# Mutating a minibinder against an IS200-like transposase domain

The target is a transposase IS200-like domain-containing protein from Chloroflexota.

Target sequence: METLRITDDACLYFLTYSVIEWLPVFVAEEPCCIITDSLNYCHRNRHLRISGFVIMPTHLHLIVFDAEFDNKRLAQTLTDMRKFTGHKLLVYSQQHLPAAFATTMQKTSRADRDNQFWQQGRHAEAIYGRDFFAEKLGYLHDNPRRKGLVWEPTQWRFSSAAYWLAEPPGSSDVILTAVEW

Starting binder: MKFKEFFQGKNIEDMVLMALLFELEAILNGEEDIDFDDYESVAESMAKTAKNKSLKKELKALIKELKAKRKKR

Computed backbone of the complex, before any changes:
Amino acid sequence: METLRITDDACLYFLTYSVIEWLPVFVAEEPCCIITDSLNYCHRNRHLRISGFVIMPTHLHLIVFDAEFDNKRLAQTLTDMRKFTGHKLLVYSQQHLPAAFATTMQKTSRADRDNQFWQQGRHAEAIYGRDFFAEKLGYLHDNPRRKGLVWEPTQWRFSSAAYWLAEPPGSSDVILTAVEW
Amino acid sequence: MKFKEFFQGKNIEDMVLMALLFELEAILNGEEDIDFDDYESVAESMAKTAKNKSLKKELKALIKELKAKRKKR
Repeated sequence: METLRITDDACLYFLTYSVIEWLPVFVAEEPCCIITDSLNYCHRNRHLRISGFVIMPTHLHLIVFDAEFDNKRLAQTLTDMRKFTGHKLLVYSQQHLPAAFATTMQKTSRADRDNQFWQQGRHAEAIYGRDFFAEKLGYLHDNPRRKGLVWEPTQWRFSSAAYWLAEPPGSSDVILTAVEW
Repeated sequence: MKFKEFFQGKNIEDMVLMALLFELEAILNGEEDIDFDDYESVAESMAKTAKNKSLKKELKALIKELKAKRKKR
């Protein structure tokens, strides 16, 4: 497992990406794998590092950084990833989800054709310290339990919780990176 | 717990219904800062067309409660 030391004045980012109109798209394996495959592609090819993730039916949370803490490169990687996954998930939704979903997506995303899947806006929060990192990671992992989907955080497959918290450690669909503070 | 069925289930409509019920209940209880108006059209459509009678009944009940709460303002 990769472990990277945070440099002075560098930070990680807590991100939230929400589906347009909060539609519950992530209710099957295939749409979740579109996300995890894209994250792993960006890890291998775009210097993306992921310290935590969870995919909820209507949104996802990430804790990410650039391997060299290059925030300009990180921003470009995330922009490209959102565009790619948004397109793939829109196509998936049109083919596999109830017709009312496609109607809603078309009705509400008229202003931005290229991003008809994800809600617009930036929901990023900088994480500078170990205590705040632990707080945000815990919040992220607890989301499925708090929402009543599972009894324990480690039971949610599309989450980093099993990898970090279970004994023995569980698997993760996303390549994870530890941070030394 | 239905964890494996939720992600590996073959009935996508049932998975959508369960996710909608979860979100609507959270909105009703004040646990989410999401507007019911964003869900109303999809929720009503699913309540009319859903095949799973038990989930359909739960959905209709939540929609009724949420409409009543909105009207009291």

Every structure and binding effect here is inferred by computation rather than observed.

## V16I and E32D

The starting binder is our first reference. Its Val16, in helix 1, rests against the target's Pro98 and Phe101, while Glu32, in a loop, forms a salt bridge with target Lys147. If you tried V16I and E32D, what would you anticipate for binding?

A predicted improvement, making this the reference. Both residues keep their partners, though binder Met1 leaves target Trp151. Isoleucine may fill the hydrophobic patch better, but either mutation could be responsible.

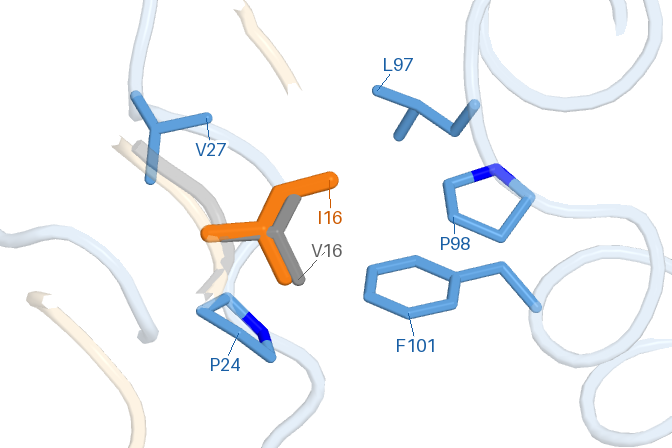
V16I near target Pro98 and Phe101, with the old side chain gray, the new one orange and target residues blue. Throughout, dashed lines are the polar contacts of just the one model drawn; only those that persist from model to model count as bonds in the text.

## M15P and M46S

Binder Met15 (helix 1) touches target Val27, and Met46 (helix 2) touches target Pro98. Will M15P and M46S let the binder engage more strongly?

No, far less strongly by prediction, and no reliable pose emerges. Proline may disrupt the helix, while serine offers little hydrophobic surface.

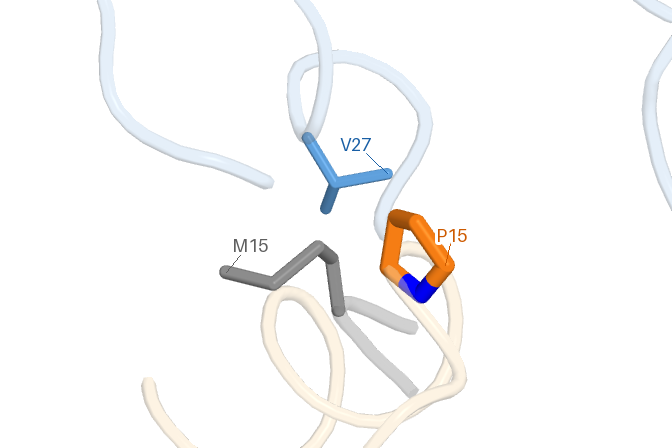
M15P beside target Val27, with the variant overlaid on the earlier design's pose.

## K4T and I16L

Binder Lys4, in the N-terminal loop, grazes target Val150, and Ile16 lies against target Pro98 and Phe101. Do K4T and I16L make a better binder?

No, a worse one is predicted. Its placement is uncertain, so contacts cannot explain why.

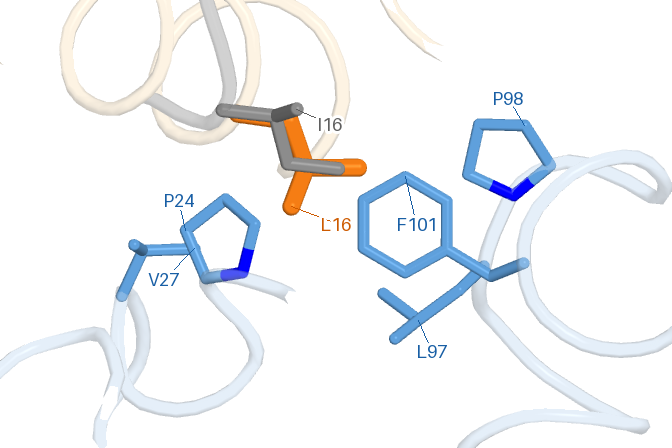
I16L among target Val27, Leu97, Pro98 and Phe101.

## K4Y and I12M

Binder Ile12, in helix 1, brushes the target's Val27, Ala28, Tyr92, His96 and Leu97, while Lys4 skims Val150. Are K4Y and I12M likely to hurt the interaction?

Yes, they are predicted to hurt it. Without a dependable pose, the cause stays open.

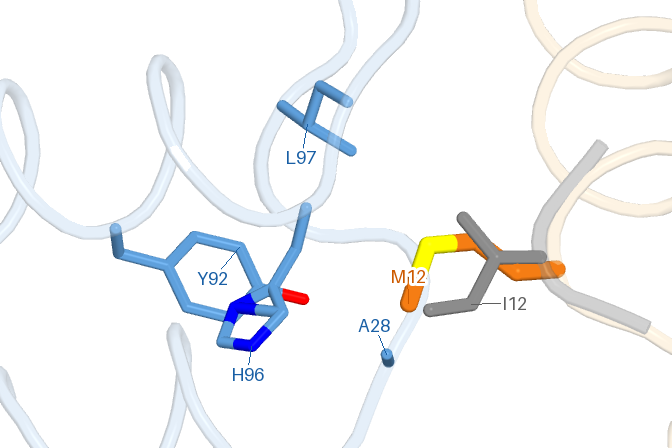
I12M near target Ala28, Tyr92, His96 and Leu97.

## D38T and Y39L

In the reference, helix 2 residues Asp38 and Tyr39 both lean on target Trp22. Do D38T and Y39L damage the interface?

No, modelled binding benefits, and this becomes the reference. Leu39 stays on Trp22, while Thr38 meets target Glu21. Asp38 sat near that glutamate in the starting design, so removing its negative charge may relieve repulsion, though leucine could also contribute.

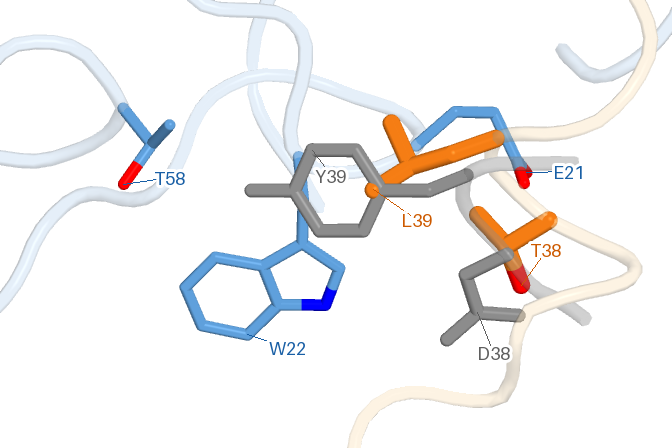
D38T and Y39L near target Glu21, Trp22 and Thr58.

## I12L and I16Y

Binder Ile12 lightly touches the target around Tyr92 and Leu97, and Ile16 covers Pro98 and Phe101. Do I12L and I16Y improve binding?

No, they make predicted binding worse. Leu12 only grazes target His96. Tyr16 adds target Val25, Val27 and Leu97 and a hydrogen bond to Tyr92. However, binder Phe6 and Phe7 both lose target Trp156, and Phe6 loses Pro57. The bulky ring may shift the binder, costing more than its new contacts repay.

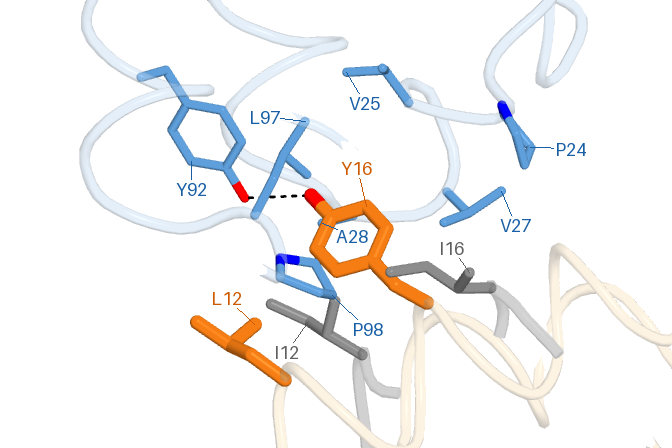
I12L and I16Y near target Val27, Tyr92, Leu97 and Pro98.

## K2E and I12K

Binder Lys2, in the N-terminal loop, skims target Leu149, and Ile12 borders Val27, Ala28, Tyr92 and Leu97. What would you expect from K2E and I12K?

A large predicted decline. Glu2 grazes target Gln155, Lys12 makes only glancing contacts, and binder Phe6 loses target Pro57. A charge beside this largely hydrophobic patch may be costly, as may losing Lys2.

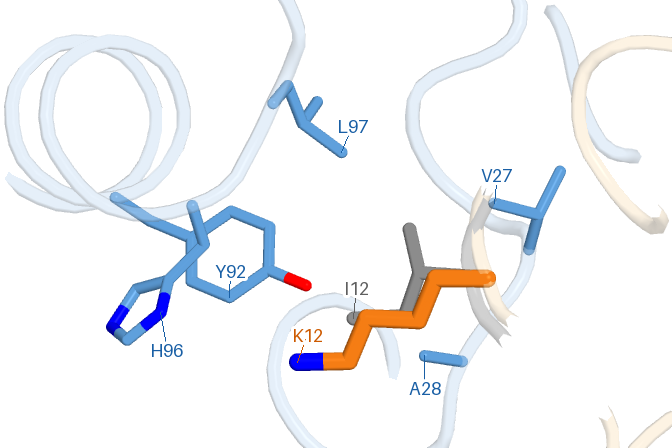
I12K near target Val27, Ala28, Tyr92, His96 and Leu97.

## M15A, L21I and F22A

In helix 1, Met15 contacts target Val27, Leu21 has no consistent partner, and Phe22 contacts target Leu149. Will M15A, L21I and F22A strengthen engagement?

Yes, stronger binding is predicted, giving a new reference. Both alanines keep those partners, and Ile21 remains unengaged. Binder Phe3 gains a backbone-to-backbone hydrogen bond with Leu149, although Phe6 loses target Pro57 and Ala19 loses target Pro24. Smaller side chains may give the N-terminal loop room to settle.

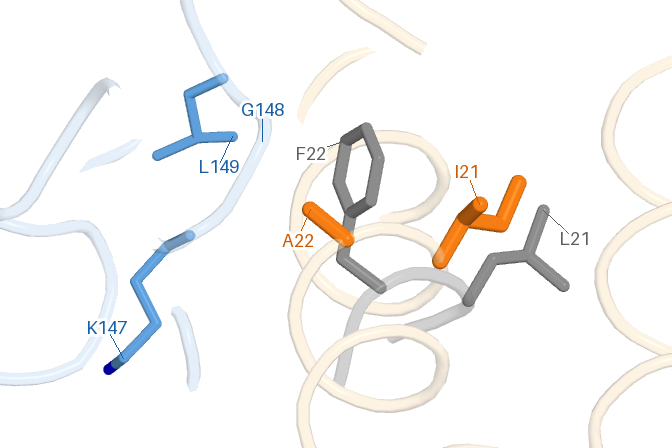
L21I and F22A near target Lys147, Gly148 and Leu149.

## A19W and A22W

Helix 1 now presents Ala19 to target Pro57 and Ala22 to target Leu149. Do A19W and A22W make this a better binder?

No, a worse one in the model. Trp19 spreads across target Pro24, Pro57, Thr58, Lys147 and Leu149, but Trp22 finds no lasting partner. Binder Phe3 loses its backbone hydrogen bond, and Leu20 leaves Pro24. The rings probably crowd a closely fitting surface.

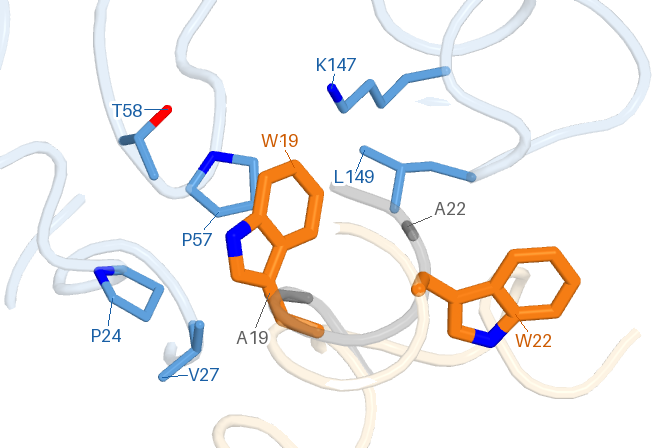
A19W and A22W near target Pro24, Pro57, Thr58, Lys147 and Leu149.

## E5D and I12L

Binder Glu5, in the N-terminal loop, makes no regular target contact, while Ile12 still only brushes the patch around target His96 and Leu97. Are E5D and I12L likely to hurt?

No, they should help according to the prediction, and they join the reference. Asp5 remains unengaged, while Leu12 nestles against His96 and Leu97. Leucine's shape plausibly fits better here, which suggests that Tyr16 was the earlier problem, though I12L is never tested alone.

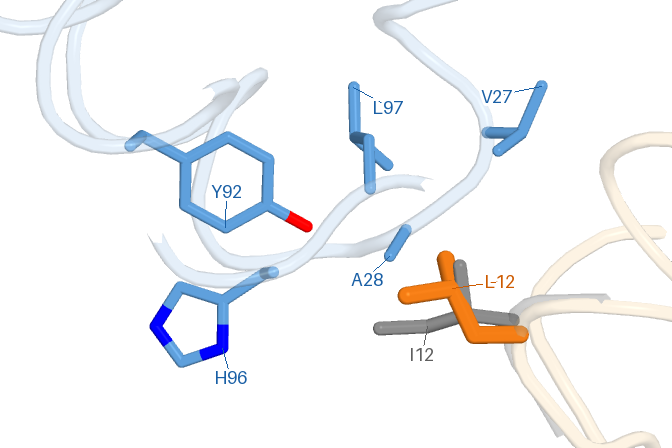
I12L near target Tyr92, His96 and Leu97.

## F6Y and F7L

In the N-terminal loop, Phe6 contacts target Val27, Leu149 and Trp156, and Phe7 contacts Val27, Ala28, Cys32, Trp156 and Phe158. Do F6Y and F7L damage the interface?

Yes, predicted binding suffers badly. Tyr6 retains only Val27, Leu7 loses Cys32 and Trp156, and binder Glu23 loses its salt bridge to target Lys147. This hydrophobic pocket may dislike tyrosine's hydroxyl or be underfilled by leucine.

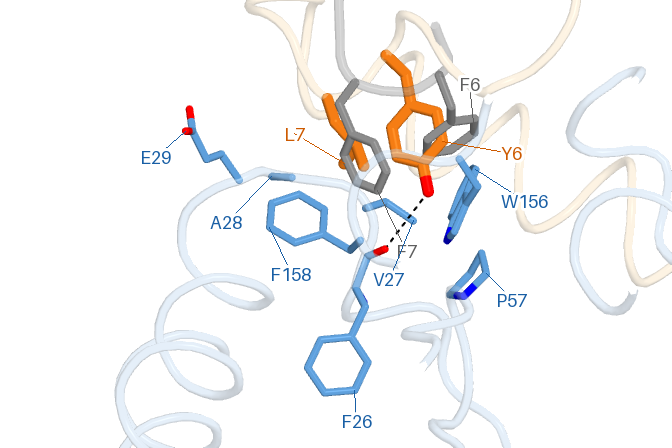
F6Y and F7L near target Val27, Ala28, Trp156 and Phe158.

## K2V and L20I

Binder Lys2 now lies along target Gly148, Leu149, Val150 and Trp151, and Leu20 (helix 1) sits on target Pro24. Do K2V and L20I improve binding?

No, computed binding is much worse. Val2 keeps Val150 and Trp151 and forms a backbone hydrogen bond with Gly148, but loses Leu149. Ile20 stays on Pro24. Lysine's long chain may matter, though these modest contact changes hardly explain so large a drop.

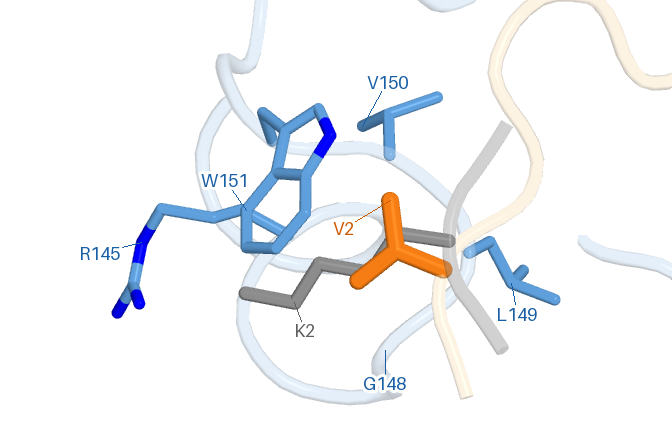
K2V beside target Gly148, Leu149, Val150 and Trp151.

## A22Y and D32Y

Binder Ala22 touches target Leu149, and Asp32 pairs with target Lys147. What would A22Y and D32Y do to binding?

They bring a predicted decline. Tyr22 contacts both target residues and hydrogen-bonds to Lys147's backbone, but Tyr32 cannot keep the salt bridge. Binder Phe6 also leaves Leu149, and Lys2 leaves target Gly148. Lost charge pairing and crowding are both plausible causes.

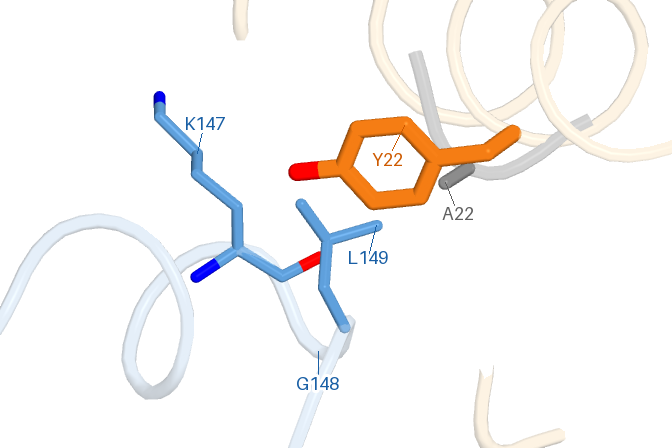
A22Y beside target Lys147, Gly148 and Leu149.

## F6L, F7W and M46D

Binder Phe6 and Phe7 occupy the pocket around target Val27 and Trp156, while Met46 touches target Pro98. Will F6L, F7W and M46D tighten the interaction?

No, it is predicted to be far weaker, with no trustworthy pose. Reshaping the aromatic pair could spoil the fit, as could placing a charge against Pro98.

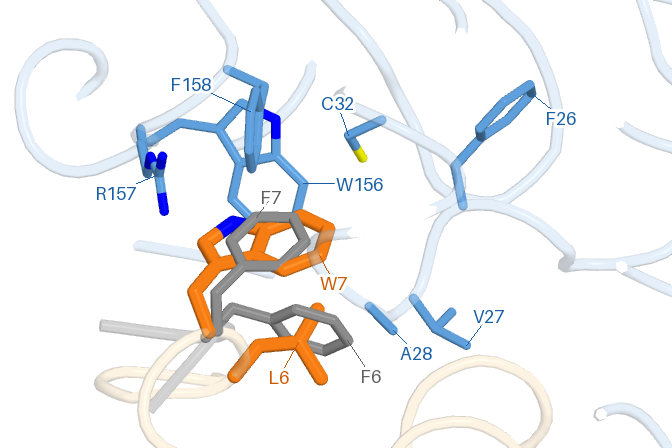
F6L and F7W near target Val27, Cys32, Trp156 and Phe158.

## K2N and I16L

Binder Lys2 runs along the target from Gly148 to Trp151, and Ile16 rests on Pro98 and Phe101. Do K2N and I16L yield a better binder?

No, a much worse one by prediction. Asn2 retains only Trp151. Leu16 adds target Val27 and Leu97, yet binder Phe6 loses target Leu149 and Leu20 loses target Pro24. Asparagine may be too short, and leucine may seat the helix differently.

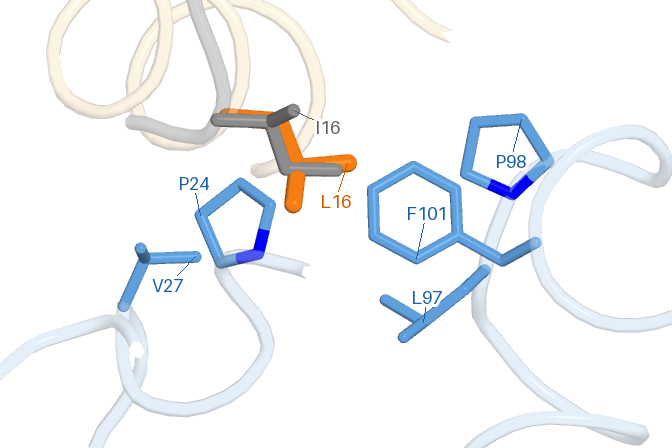
I16L near target Pro24, Val27, Leu97, Pro98 and Phe101.

## The resulting design

The best design overall is the reference from the E5D and I12L step, which also carries M15A, V16I, L21I, F22A, E32D, D38T and Y39L. It is predicted to bind far better than the start, with a confidently modelled interface.

Final binder: MKFKDFFQGKNLEDAILMALIAELEAILNGEDDIDFDTLESVAESMAKTAKNKSLKKELKALIKELKAKRKKR

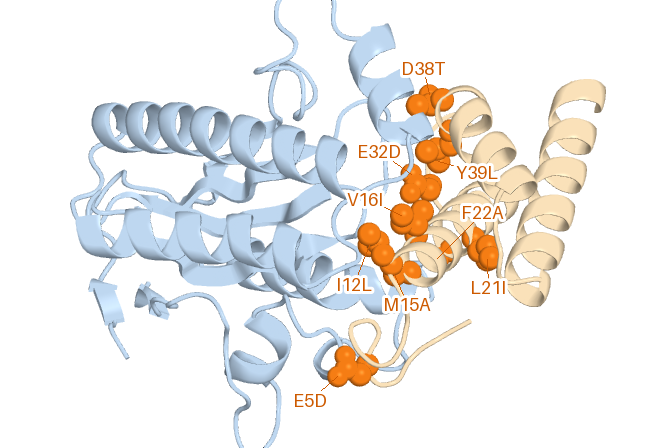
The final complex, with the target pale blue, the binder pale orange and side chains that differ from the start as orange spheres.

## What this target wants

Because mutations always came in groups, these preferences are inferences. In the binder's N-terminal loop, the predictions favor phenylalanines at 6 and 7 for the pocket around target Val27, Trp156 and Phe158. They also favor Lys2 along the target's Gly148–Trp151 loop, with binder Phe3 bonding to Leu149's backbone.

On helix 1, they favor aliphatic side chains: Leu12 against target His96 and Leu97, Ile16 against Pro98 and Phe101, and Leu20 against Pro24, with small alanines at 15, 19 and 22. Binder Glu23 and Asp32 supply negative charges for target Lys147. Farther along, neutral Thr38 suits target Glu21, Ile34 and Leu39 cover Trp22, Val42 meets Leu23 and Phe101, and Met46 meets Pro98.

The predictions discourage bulky aromatics at binder positions 16, 19 and 22, leucine at 16, proline at 15, a charge at 12, polar residues at 46, and replacing Lys2 or the phenylalanine pair. Extra contacts at one position are a poor trade when they loosen these anchors.